# Antibody Fv design against a SEC-C motif-containing protein

The target is a SEC-C motif-containing protein from Pseudomonadota.

Target sequence: MKTNKPDPYQPCPCGSGKKYKFCCYAQGQQLSSEHPLAQIKKATQFPVSQCAVNVGWQQQGMANVFVIRQLPNGKYMFGVYLVDLMLLGVKDTFFNTNLSAESVQSMMRRTDMPVESIDYEDARNLIFGSIEFARQNHFEPHPDWENSKHIIEPERPFQPKFSFGMDGKPVYYQGIDDEVDEILAKLPKT

Starting Fv, with heavy (H:) and light (L:) chains each numbered sequentially: VH: QVQLQQPGAELVKPGASVKLSCKASGYTFTGSIMHWVKQRPGRGLEWIGRIHPGSGNAAYNEKFKSKATLTVDKPSSTAYMALSSLTSADSAVYYCARGDVFTFRGFSYWGQGTTLTVSS VL: QAVVTQESALTTSPGETVTLTCRSSTGAVTTGNKANWVQEKPDHLFTGLIGGTTKRFPGVPARFSGSLIGDKAALTITGGQTEDEAIYFCALLIGFEWVFGGGTKLTVL

A model of the two together, with the target as the first chain:
């Protein structure tokens, strides 16, 4: 991975006509000096390099969705979205910036959470579809969504592709550290 | 009531291996992550790794990949950590701690630790 | 190699508010680091206090709160009690691995 960096003095891959060191690399170094929250607010300027989801997500009713973007200096940023397909929508979420390619590859090869590729549009449909389903049941995304949402393009109309709930009805799968009384108080009484 | 039960102490000789146990009760063992943490005096806490008891898949801090092996026994709801080629640097208190597999919220409940002494 | 840094020691008094901080060598701490706060009392008694930056684990007294202050994670004890005398560790998720700080010894006089 480290040996795959563009020659600093070659023409920049972006097509500007400048050398890489003084173009995309410099842009990426400037970005990397900013606060991480400022960095992710610029995230949609940078290409999605990979999306992934945990193996077995459909059967579990719970999907860890990864969206990974490549930065101009060859570093990466990503969002992780824990999607509760059955009730809560985005139950938890976080982001990281300035990751090396080695760190991203290590994450994608970890045996403790095997992942499989998913298209970016499918990843978006899981995230936004689950949020829509959760809102029908009076749940909003985890508060950290207000930051991690910047790593994906804003919600737009989409064709339904995935089913949520059990036969369209909400089911609460209790997490170990959930605020259970708060969640139960919001559930429909049916 | 969540409980993580660990033996209080183990005494072993240098060069040997040891297998430390953590017996879980009061929750569905296969529904959460089990973490292992090392504590030496003056060195604070070091995260060793985690194991998903349902799948048996483990992940390790790079520093411990050649030292520690994490396993589970589902029928007894017991997590294990094997430590190999023991030296005096492995003398420490070792904790198991429970976390949520999906939320990455870390270390909600802790065992009381096993004191490992590696001595001739 | 990421390093997580905490104050080595702090002193407070019963009824006072004290804030412990947690810094990362990799940059500003954000919610993406999933800051955890863990209390160690004598005889190796560890209790999880805060996970995911701000969320108290079940049973943790409301006087404990987690936040981000500037570039650091913070644990605030509002109206400290004598039983809060302990060592407090933070842990940050960095590259999908947990890194603990060195711990802050809190003395309540």
């Amino acid at each position: 991975m480290k040996t795959n960096k563009p020659d600093p003095y070659q023409p920049c891959p972006c097509g500007s006509g400048k050398k890489y060191k003084f173009c995309c690399y410099a842009q990426g170094q400037q970005l990397s000096s900013e606060h991480p929250l400022a960095q992710i607010k610029k995230a949609t300027q940078f290409p999605v390099s990979q999306c992934a989801v945990n193996v077995g997500w459909q059967q579990q009713g719970m999907a860890n969705v990864f969206v990974i973007r490549q930065l101009p200096n060859g570093k990466y940023m990503f969002g992780v979205y824990l999607v509760d397909l059955m009730l809560l929508g985005v139950k938890d979420t976080f982001f990281n910036t300035n990751l090396s390619a080695e760190s991203v590859q290590s994450m994608m090869r970890r045996t403790d959470m095997p992942v499989e590729s998913i298209d970016y549009e499918d990843a978006r449909n899981l995230i936004f579809g689950s949020i829509e389903f959760a809102r029908q049941n009076h749940f909003e995304p985890h508060p950290d969504w207000e930051n991690s949402k910047h790593i994906i393009e804003p919600e737009r109309p989409f064709q339904p592709k995935f089913s949520f709930g059990m036969d369209g009805k909400p089911v609460y799968y209790q997490g170990i550290d959930d605020e259970v009384d708060e969640i139960l108080a919001k559930l429909p009484k049916t | 009531q969540v409980q993580l039960q660990q033996p209080g102490a183990e005494l072993v000789k240098p060069g040997a291996s040891v297998k430390l146990s953590c017996k879980a009760s009061g929750y569905t063992f296969t529904g959460s992550i089990m973490h292992w943490v090392k504590q030496r005096p003056g060195r604070g806490l070091e995260w060793i790794g985690r194991i998903h008891p349902g799948s048996g898949n483990a992940a390790y801090n790079e520093k411990f990949k050649s030292k520690a092996t994490l396993t589970v026994d589902k029928p007894s709801s017991t997590a294990y950590m094997a430590l190999s080629s023991l030296t005096s640097a492995d003398s420490a208190v070792y904790y198991c701690a429970r976390g949520d597999v999906f939320t990455f919220r870390g270390f909600s409940y802790w065992g009381q630790g096993t004191t490992l002494t590696v001595s001739s | 190699q990421a390093v997580v840094t905490q104050e080595s020691a702090l002193t407070t008094s019963p009824g006072e508010t004290v804030t412990l901080t947690c810094r990362s060598s990799t940059g500003a701490v954000t919610t993406g680091n999933k800051a955890n706060w863990v209390q160690e009392k004598p005889d190796h008694l560890f209790t999880g206090l805060i996970g995911g930056t701000t969320k108290r684990f079940p049973g943790v007294p409301a006087r404990f709160s987690g936040s981000l202050i500037g570039d650091k994670a913070a644990l605030t004890i509002t109206g400290g009690q004598t039983e809060d005398e302990a060592i407090y560790f933070c842990a940050l998720l960095i590259g999908f691995e947990w890194v603990f700080g060195g711990g802050t010894k809190l003395t309540v006089l």

All structures and binding effects here are computational predictions, not measurements.

## The heavy loops and their light-chain neighbours

The first candidate pairs H:F102I with L:G32Y. H:Phe102 rests on target Met62 and Leu82, while L:Gly32 grazes Phe94, Phe95 and Asn96 (residues without a prefix are the target's). The predicted effect is a large impairment. No reliable pose emerges, and neither substitution can be singled out.

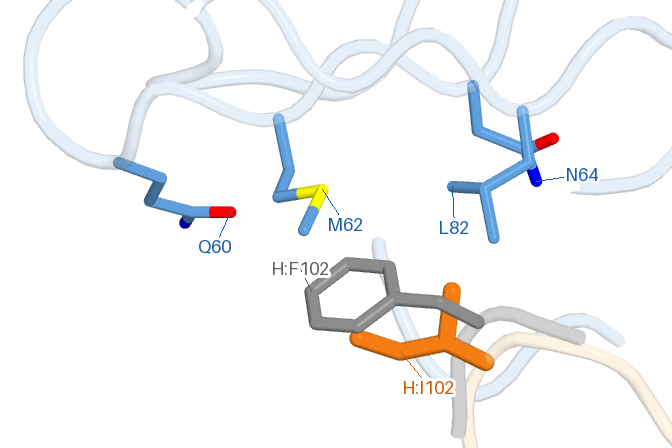
H:F102I near Gln60, Met62, Asn64 and Leu82, with the old side chain gray, the new one orange and target residues blue. Each close-up shows one of several predicted models, with close polar atoms joined by dashes; some don't hold up in repeat predictions, and the text doesn't count them.

Next come H:A58K, H:F102V, L:L93Y and L:F96G. The H:Ala58 backbone hydrogen-bonds to Thr111, H:Phe102 lies on Met62 and Leu82, L:Leu93 meets Phe94, and L:Phe96 contacts Phe66, Phe78, Phe94 and Met107. Modelling places this candidate far below the parent, the best design so far. Its pose is uncertain, though removing two aromatic rings plausibly costs hydrophobic packing.

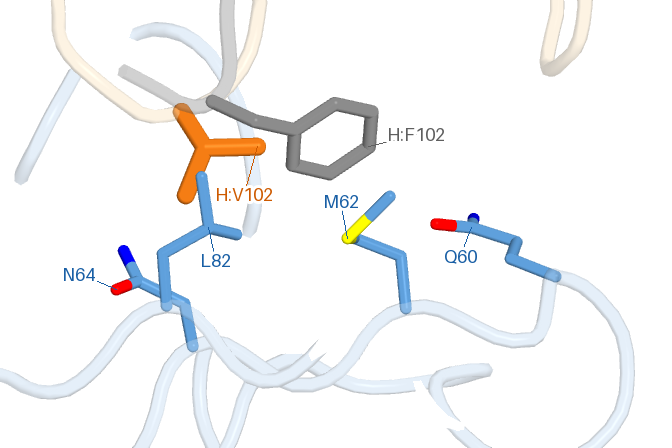
H:F102V beside Gln60, Met62, Asn64 and Leu82.

H:R98K changes an arginine that lies against Ile176 and forms a salt bridge with Asp177. The substitution is predicted to hurt binding, and gives no dependable pose. Since lysine keeps the charge, arginine's reach or broad guanidinium group may be what matters.

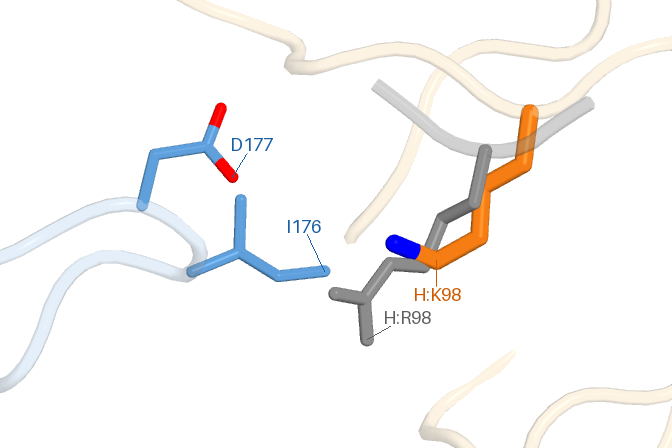
H:R98K with Ile176 and Asp177.

H:D100E and L:T31K alter an aspartate near the like-charged Asp177 and a threonine touching Asp144. This variant is predicted to bind less strongly. H:Glu100 hydrogen-bonds to the Asp177 backbone and L:Lys31 pairs with Asp144, but H:Arg98 leaves Ile176 and L:Lys34 loses its bond to the Thr93 backbone. The longer side chains may disturb more than they add.

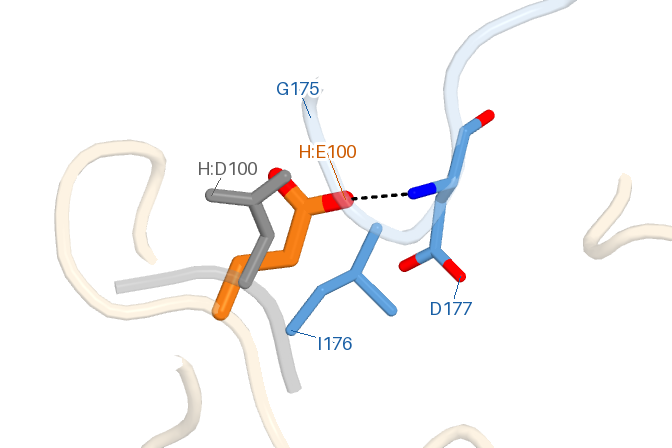
H:D100E alongside Gly175, Ile176 and Asp177.

H:A59I enlarges a residue that sits against Asp112. The variant's affinity is estimated to be lower than the parent's. Isoleucine touches both Arg110 and Asp112, and a bulky nonpolar group may suit these charged neighbours poorly.

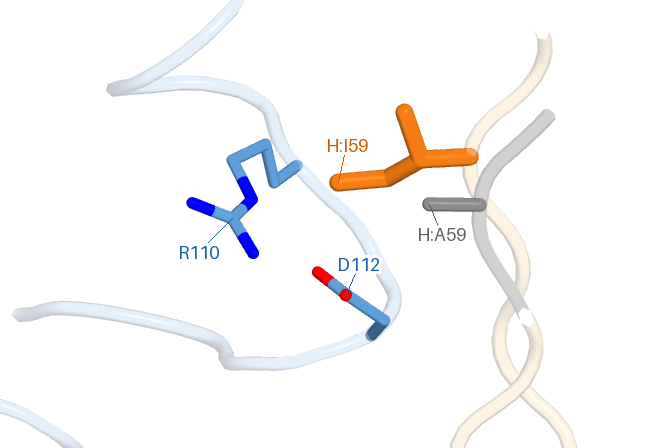
H:A59I next to Arg110 and Asp112.

## CDR-L3 and the face around Phe94

L:G95L adds a side chain where glycine makes no lasting target contact. It is a predicted improvement and becomes the parent. Leucine meets Leu99, likely burying hydrophobic surface that glycine left open. CDR-H2 also rearranges: H:Arg50 bonds to the Arg110 and Thr111 backbones and H:His52 reaches Met113, while H:Ala58 releases Thr111.

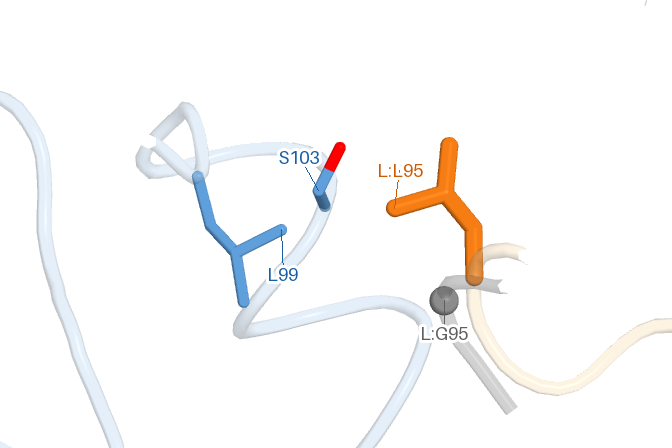
L:G95L near Leu99 and Ser103.

L:F96H replaces the adjacent ring, now nestled against Phe94, Met107 and Arg110. The prediction puts it far below the parent. Histidine hydrogen-bonds to Ser106 but gives up that packing, and CDR-H2 loses contacts too. One polar bond seems a poor exchange for a buried hydrophobic ring.

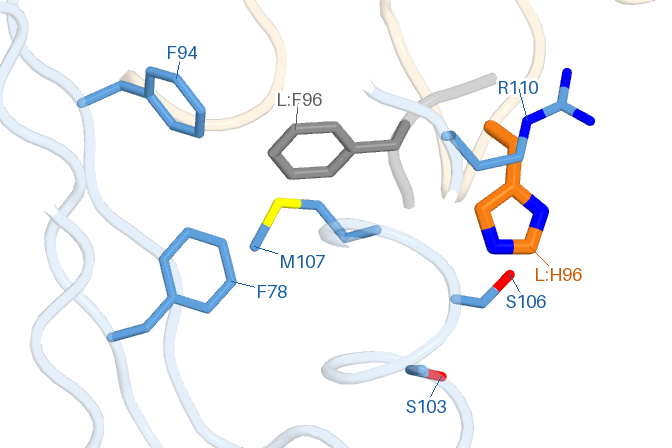
L:F96H among Phe78, Phe94, Ser103, Ser106, Met107 and Arg110.

## CDR-H3 and the acidic stretch around Asp177

H:F102R changes a phenylalanine that in this parent contacts Met62, Asn64, Leu82 and Asp112. In the model it helps binding greatly, and it is carried forward. Arginine keeps Met62, extends to Tyr173 and Gly175, bonds to the Tyr173 backbone and forms a salt bridge with Asp84, despite nearby Lys91. H:Asp100 also gains bonds to the Ile176 and Asp177 backbones. A long chain with a polar tip apparently reaches partners unavailable to phenylalanine or to the shorter isoleucine and valine.

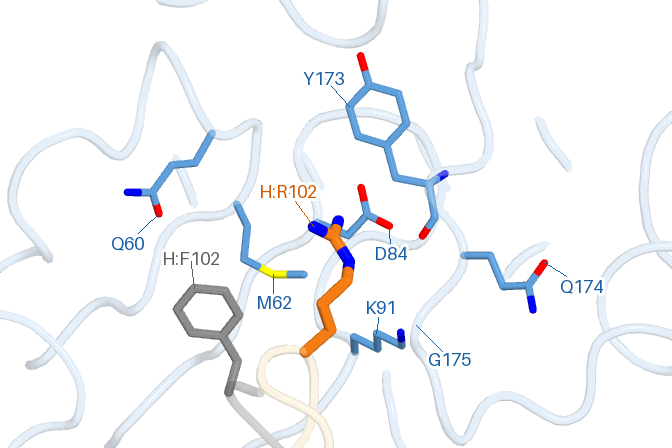
H:F102R, with the old binder laid onto the new pose, among Met62, Asp84, Lys91, Tyr173 and Gly175.

L:A35V and L:K55H change an alanine with no persistent target contact and a lysine that brushes Glu182. The variant is expected to bind more strongly, and both substitutions enter the parent. L:His55 lies on Glu179, L:Val35 stays off the target, and L:Phe96 gains Thr111. Valine might help indirectly by supporting the loops, but the effects are not separated.

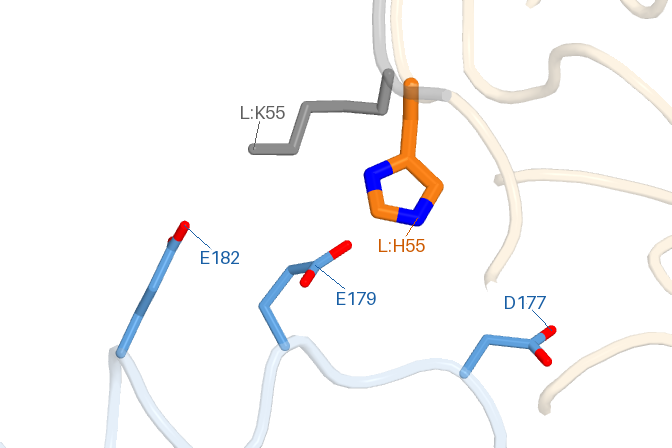
L:K55H near Asp177, Glu179 and Glu182.

The next candidate combines H:T103S, L:N33H, L:W98R and the reversion L:H55K. H:Thr103 skims Leu82, Lys91 and Asp92, L:His55 touches Glu179, and L:Asn33 and L:Trp98 lack steady contacts. Estimated affinity is higher than the parent's, so all four are kept.

H:Ser103 and L:His33 touch the target only lightly, L:Arg98 makes no steady contact, and L:Lys55 retains Glu179, suggesting histidine is dispensable there. The H:Arg102 backbone now bonds to Lys91 and H:Phe104 gains Thr93. CDR-H3 may be better seated, though no single substitution can be credited.

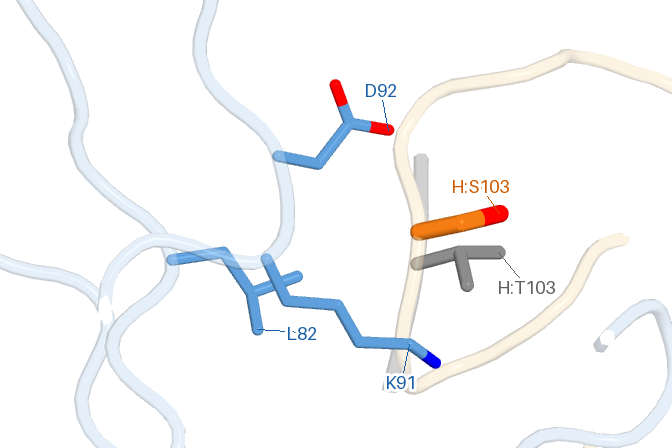
H:T103S beside Leu82, Lys91 and Asp92.

H:S108E alters a serine in glancing contact with Asp177. The prediction is a wash, and the parent stands. Glutamate brings like charges together, while H:Ser103 gains a bond to Asp177 and H:Arg102 loses Tyr173. These effects may roughly cancel.

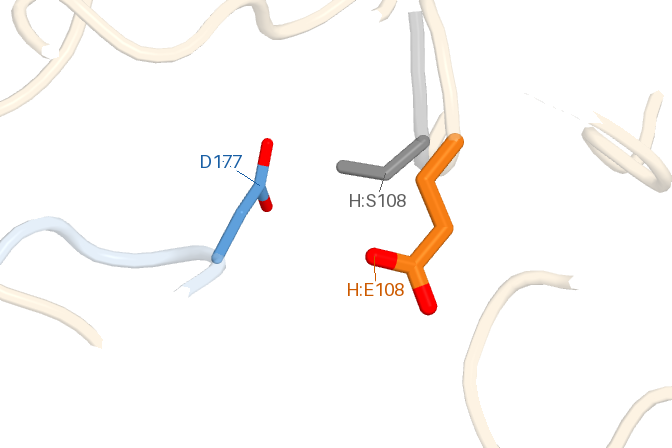
H:S108E and Asp177.

## The rim of the interface

H:S32L, H:S103H, H:S108Y and L:G32M all enlarge small residues. H:Ser32 skims Ile176, H:Ser103 skims Leu82 and Asp92, H:Ser108 skims Asp177, and L:Gly32 lies beside Phe94, Phe95 and Asn96. The computed result is far below the parent. H:Leu32 packs on Ile176, H:His103 bonds to Asp177, H:Tyr108 hardly engages, and L:Met32 meets Pro36, Phe95 and Asn96. However, H:Arg50 loses its Asp112 salt bridge and H:Asp100 leaves Gly175, so the combined bulk may displace established contacts.

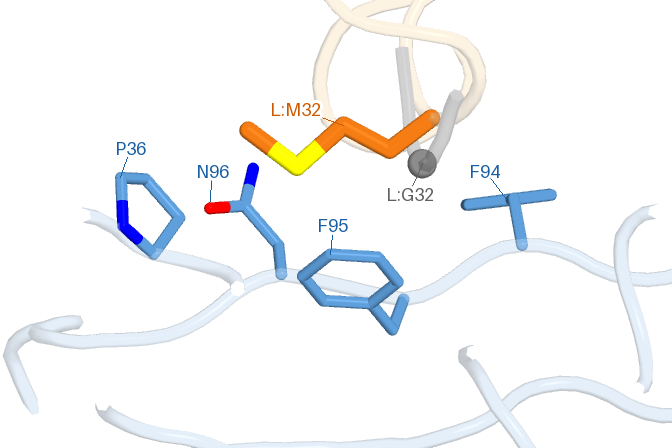
L:G32M against Pro36, Phe94, Phe95 and Asn96.

H:I33L, H:V101I, H:S103R and L:T30R follow. H:Ile33 rests on Asp112 and L:Thr30 on Pro36 and Leu37, while H:Val101 grazes Met62 and Leu82, and H:Ser103 grazes Leu82 and Asp92. The set is predicted to hurt binding badly. H:Arg103 gains Asp178 and the Lys91 backbone, and H:Ile101 still brushes Met62, but H:Leu33 and L:Arg30 lose hold of the target. H:Asp100 also drops its bond to Asp177. The new salt bridge apparently cannot repay these losses.

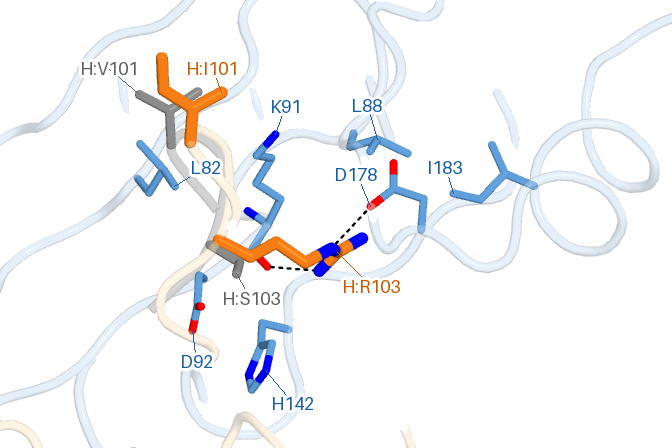
H:S103R and H:V101I near Leu82, Lys91, Asp92 and Asp178.

L:G32V and L:F57D change the glycine beside Phe94, Phe95 and Asn96 and a phenylalanine at the fringe of Asp177. The variant is predicted to bind less strongly. Valine presses on Phe94 and Phe95, but L:Ala28 loses His35 and L:Thr30 loses Pro36 and Leu37, as though CDR-L1 were pushed away. L:Asp57 makes no steady contact, and its charge may also be unwelcome near this acidic stretch.

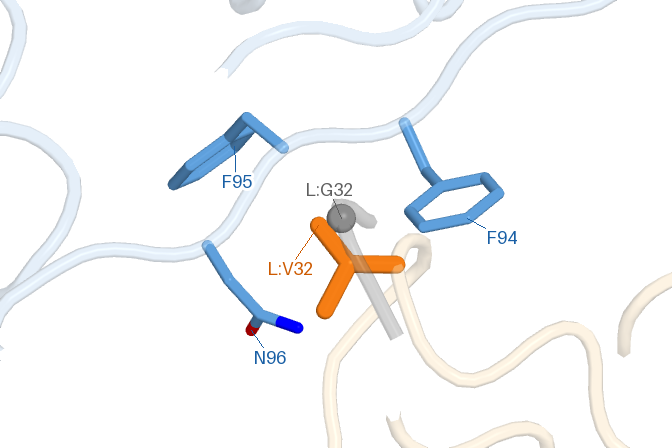
L:G32V beside Phe94, Phe95 and Asn96.

L:F57L changes that same phenylalanine, with its faint Asp177 contact, on its own. Estimated affinity is close to the parent's, and the substitution is not kept. Leucine has no lasting target contact, so the ring probably contributes little.

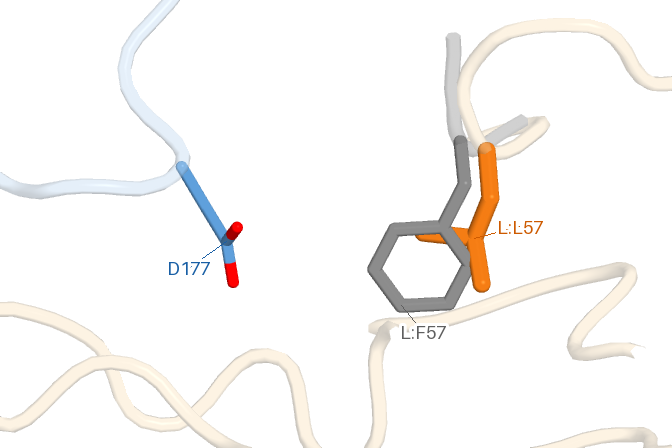
L:F57L and Asp177.

## What the target favors

The best design is predicted to bind far better than the start, with a confidently modelled interface. It carries H:F102R, H:T103S, L:N33H, L:A35V, L:G95L and L:W98R.

Final sequence: VH: QVQLQQPGAELVKPGASVKLSCKASGYTFTGSIMHWVKQRPGRGLEWIGRIHPGSGNAAYNEKFKSKATLTVDKPSSTAYMALSSLTSADSAVYYCARGDVRSFRGFSYWGQGTTLTVSS VL: QAVVTQESALTTSPGETVTLTCRSSTGAVTTGHKVNWVQEKPDHLFTGLIGGTTKRFPGVPARFSGSLIGDKAALTITGGQTEDEAIYFCALLILFERVFGGGTKLTVL

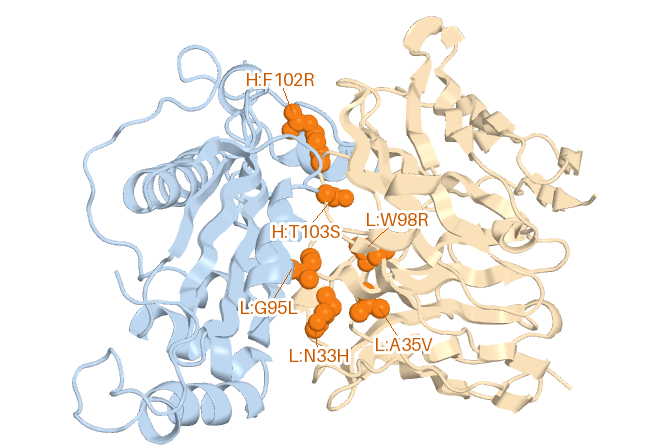
The final complex, with the target pale blue, the binder pale orange and side chains that differ from the start as orange spheres.

The predictions favor hydrophobic side chains on the face around Phe94, which L:Phe96, L:Leu93 and H:Phe104 all cover. Leucine at L:95 extends that cover to Phe78, Leu99, Val104 and Met107.

Around this core, they favor arginine at H:102, reaching along Met62 to Tyr173 and Gly175, although its Asp84 salt bridge does not persist in the final model. Positive side chains meet the target's acids: H:Arg98 at Asp177, H:Arg50 at Asp112 and L:Lys34 at Asp92 and Asp144. H:Asp100 holds the Ile176 and Asp177 backbones despite the like charges nearby.

The predictions argue against histidine at L:96, lysine at H:98 and a bulky hydrophobe at H:59. Keeping L:32 and H:103 small also looks safer, though larger residues there appear only alongside other substitutions. Above all, they disfavor new contacts gained at the expense of established packing and hydrogen bonds.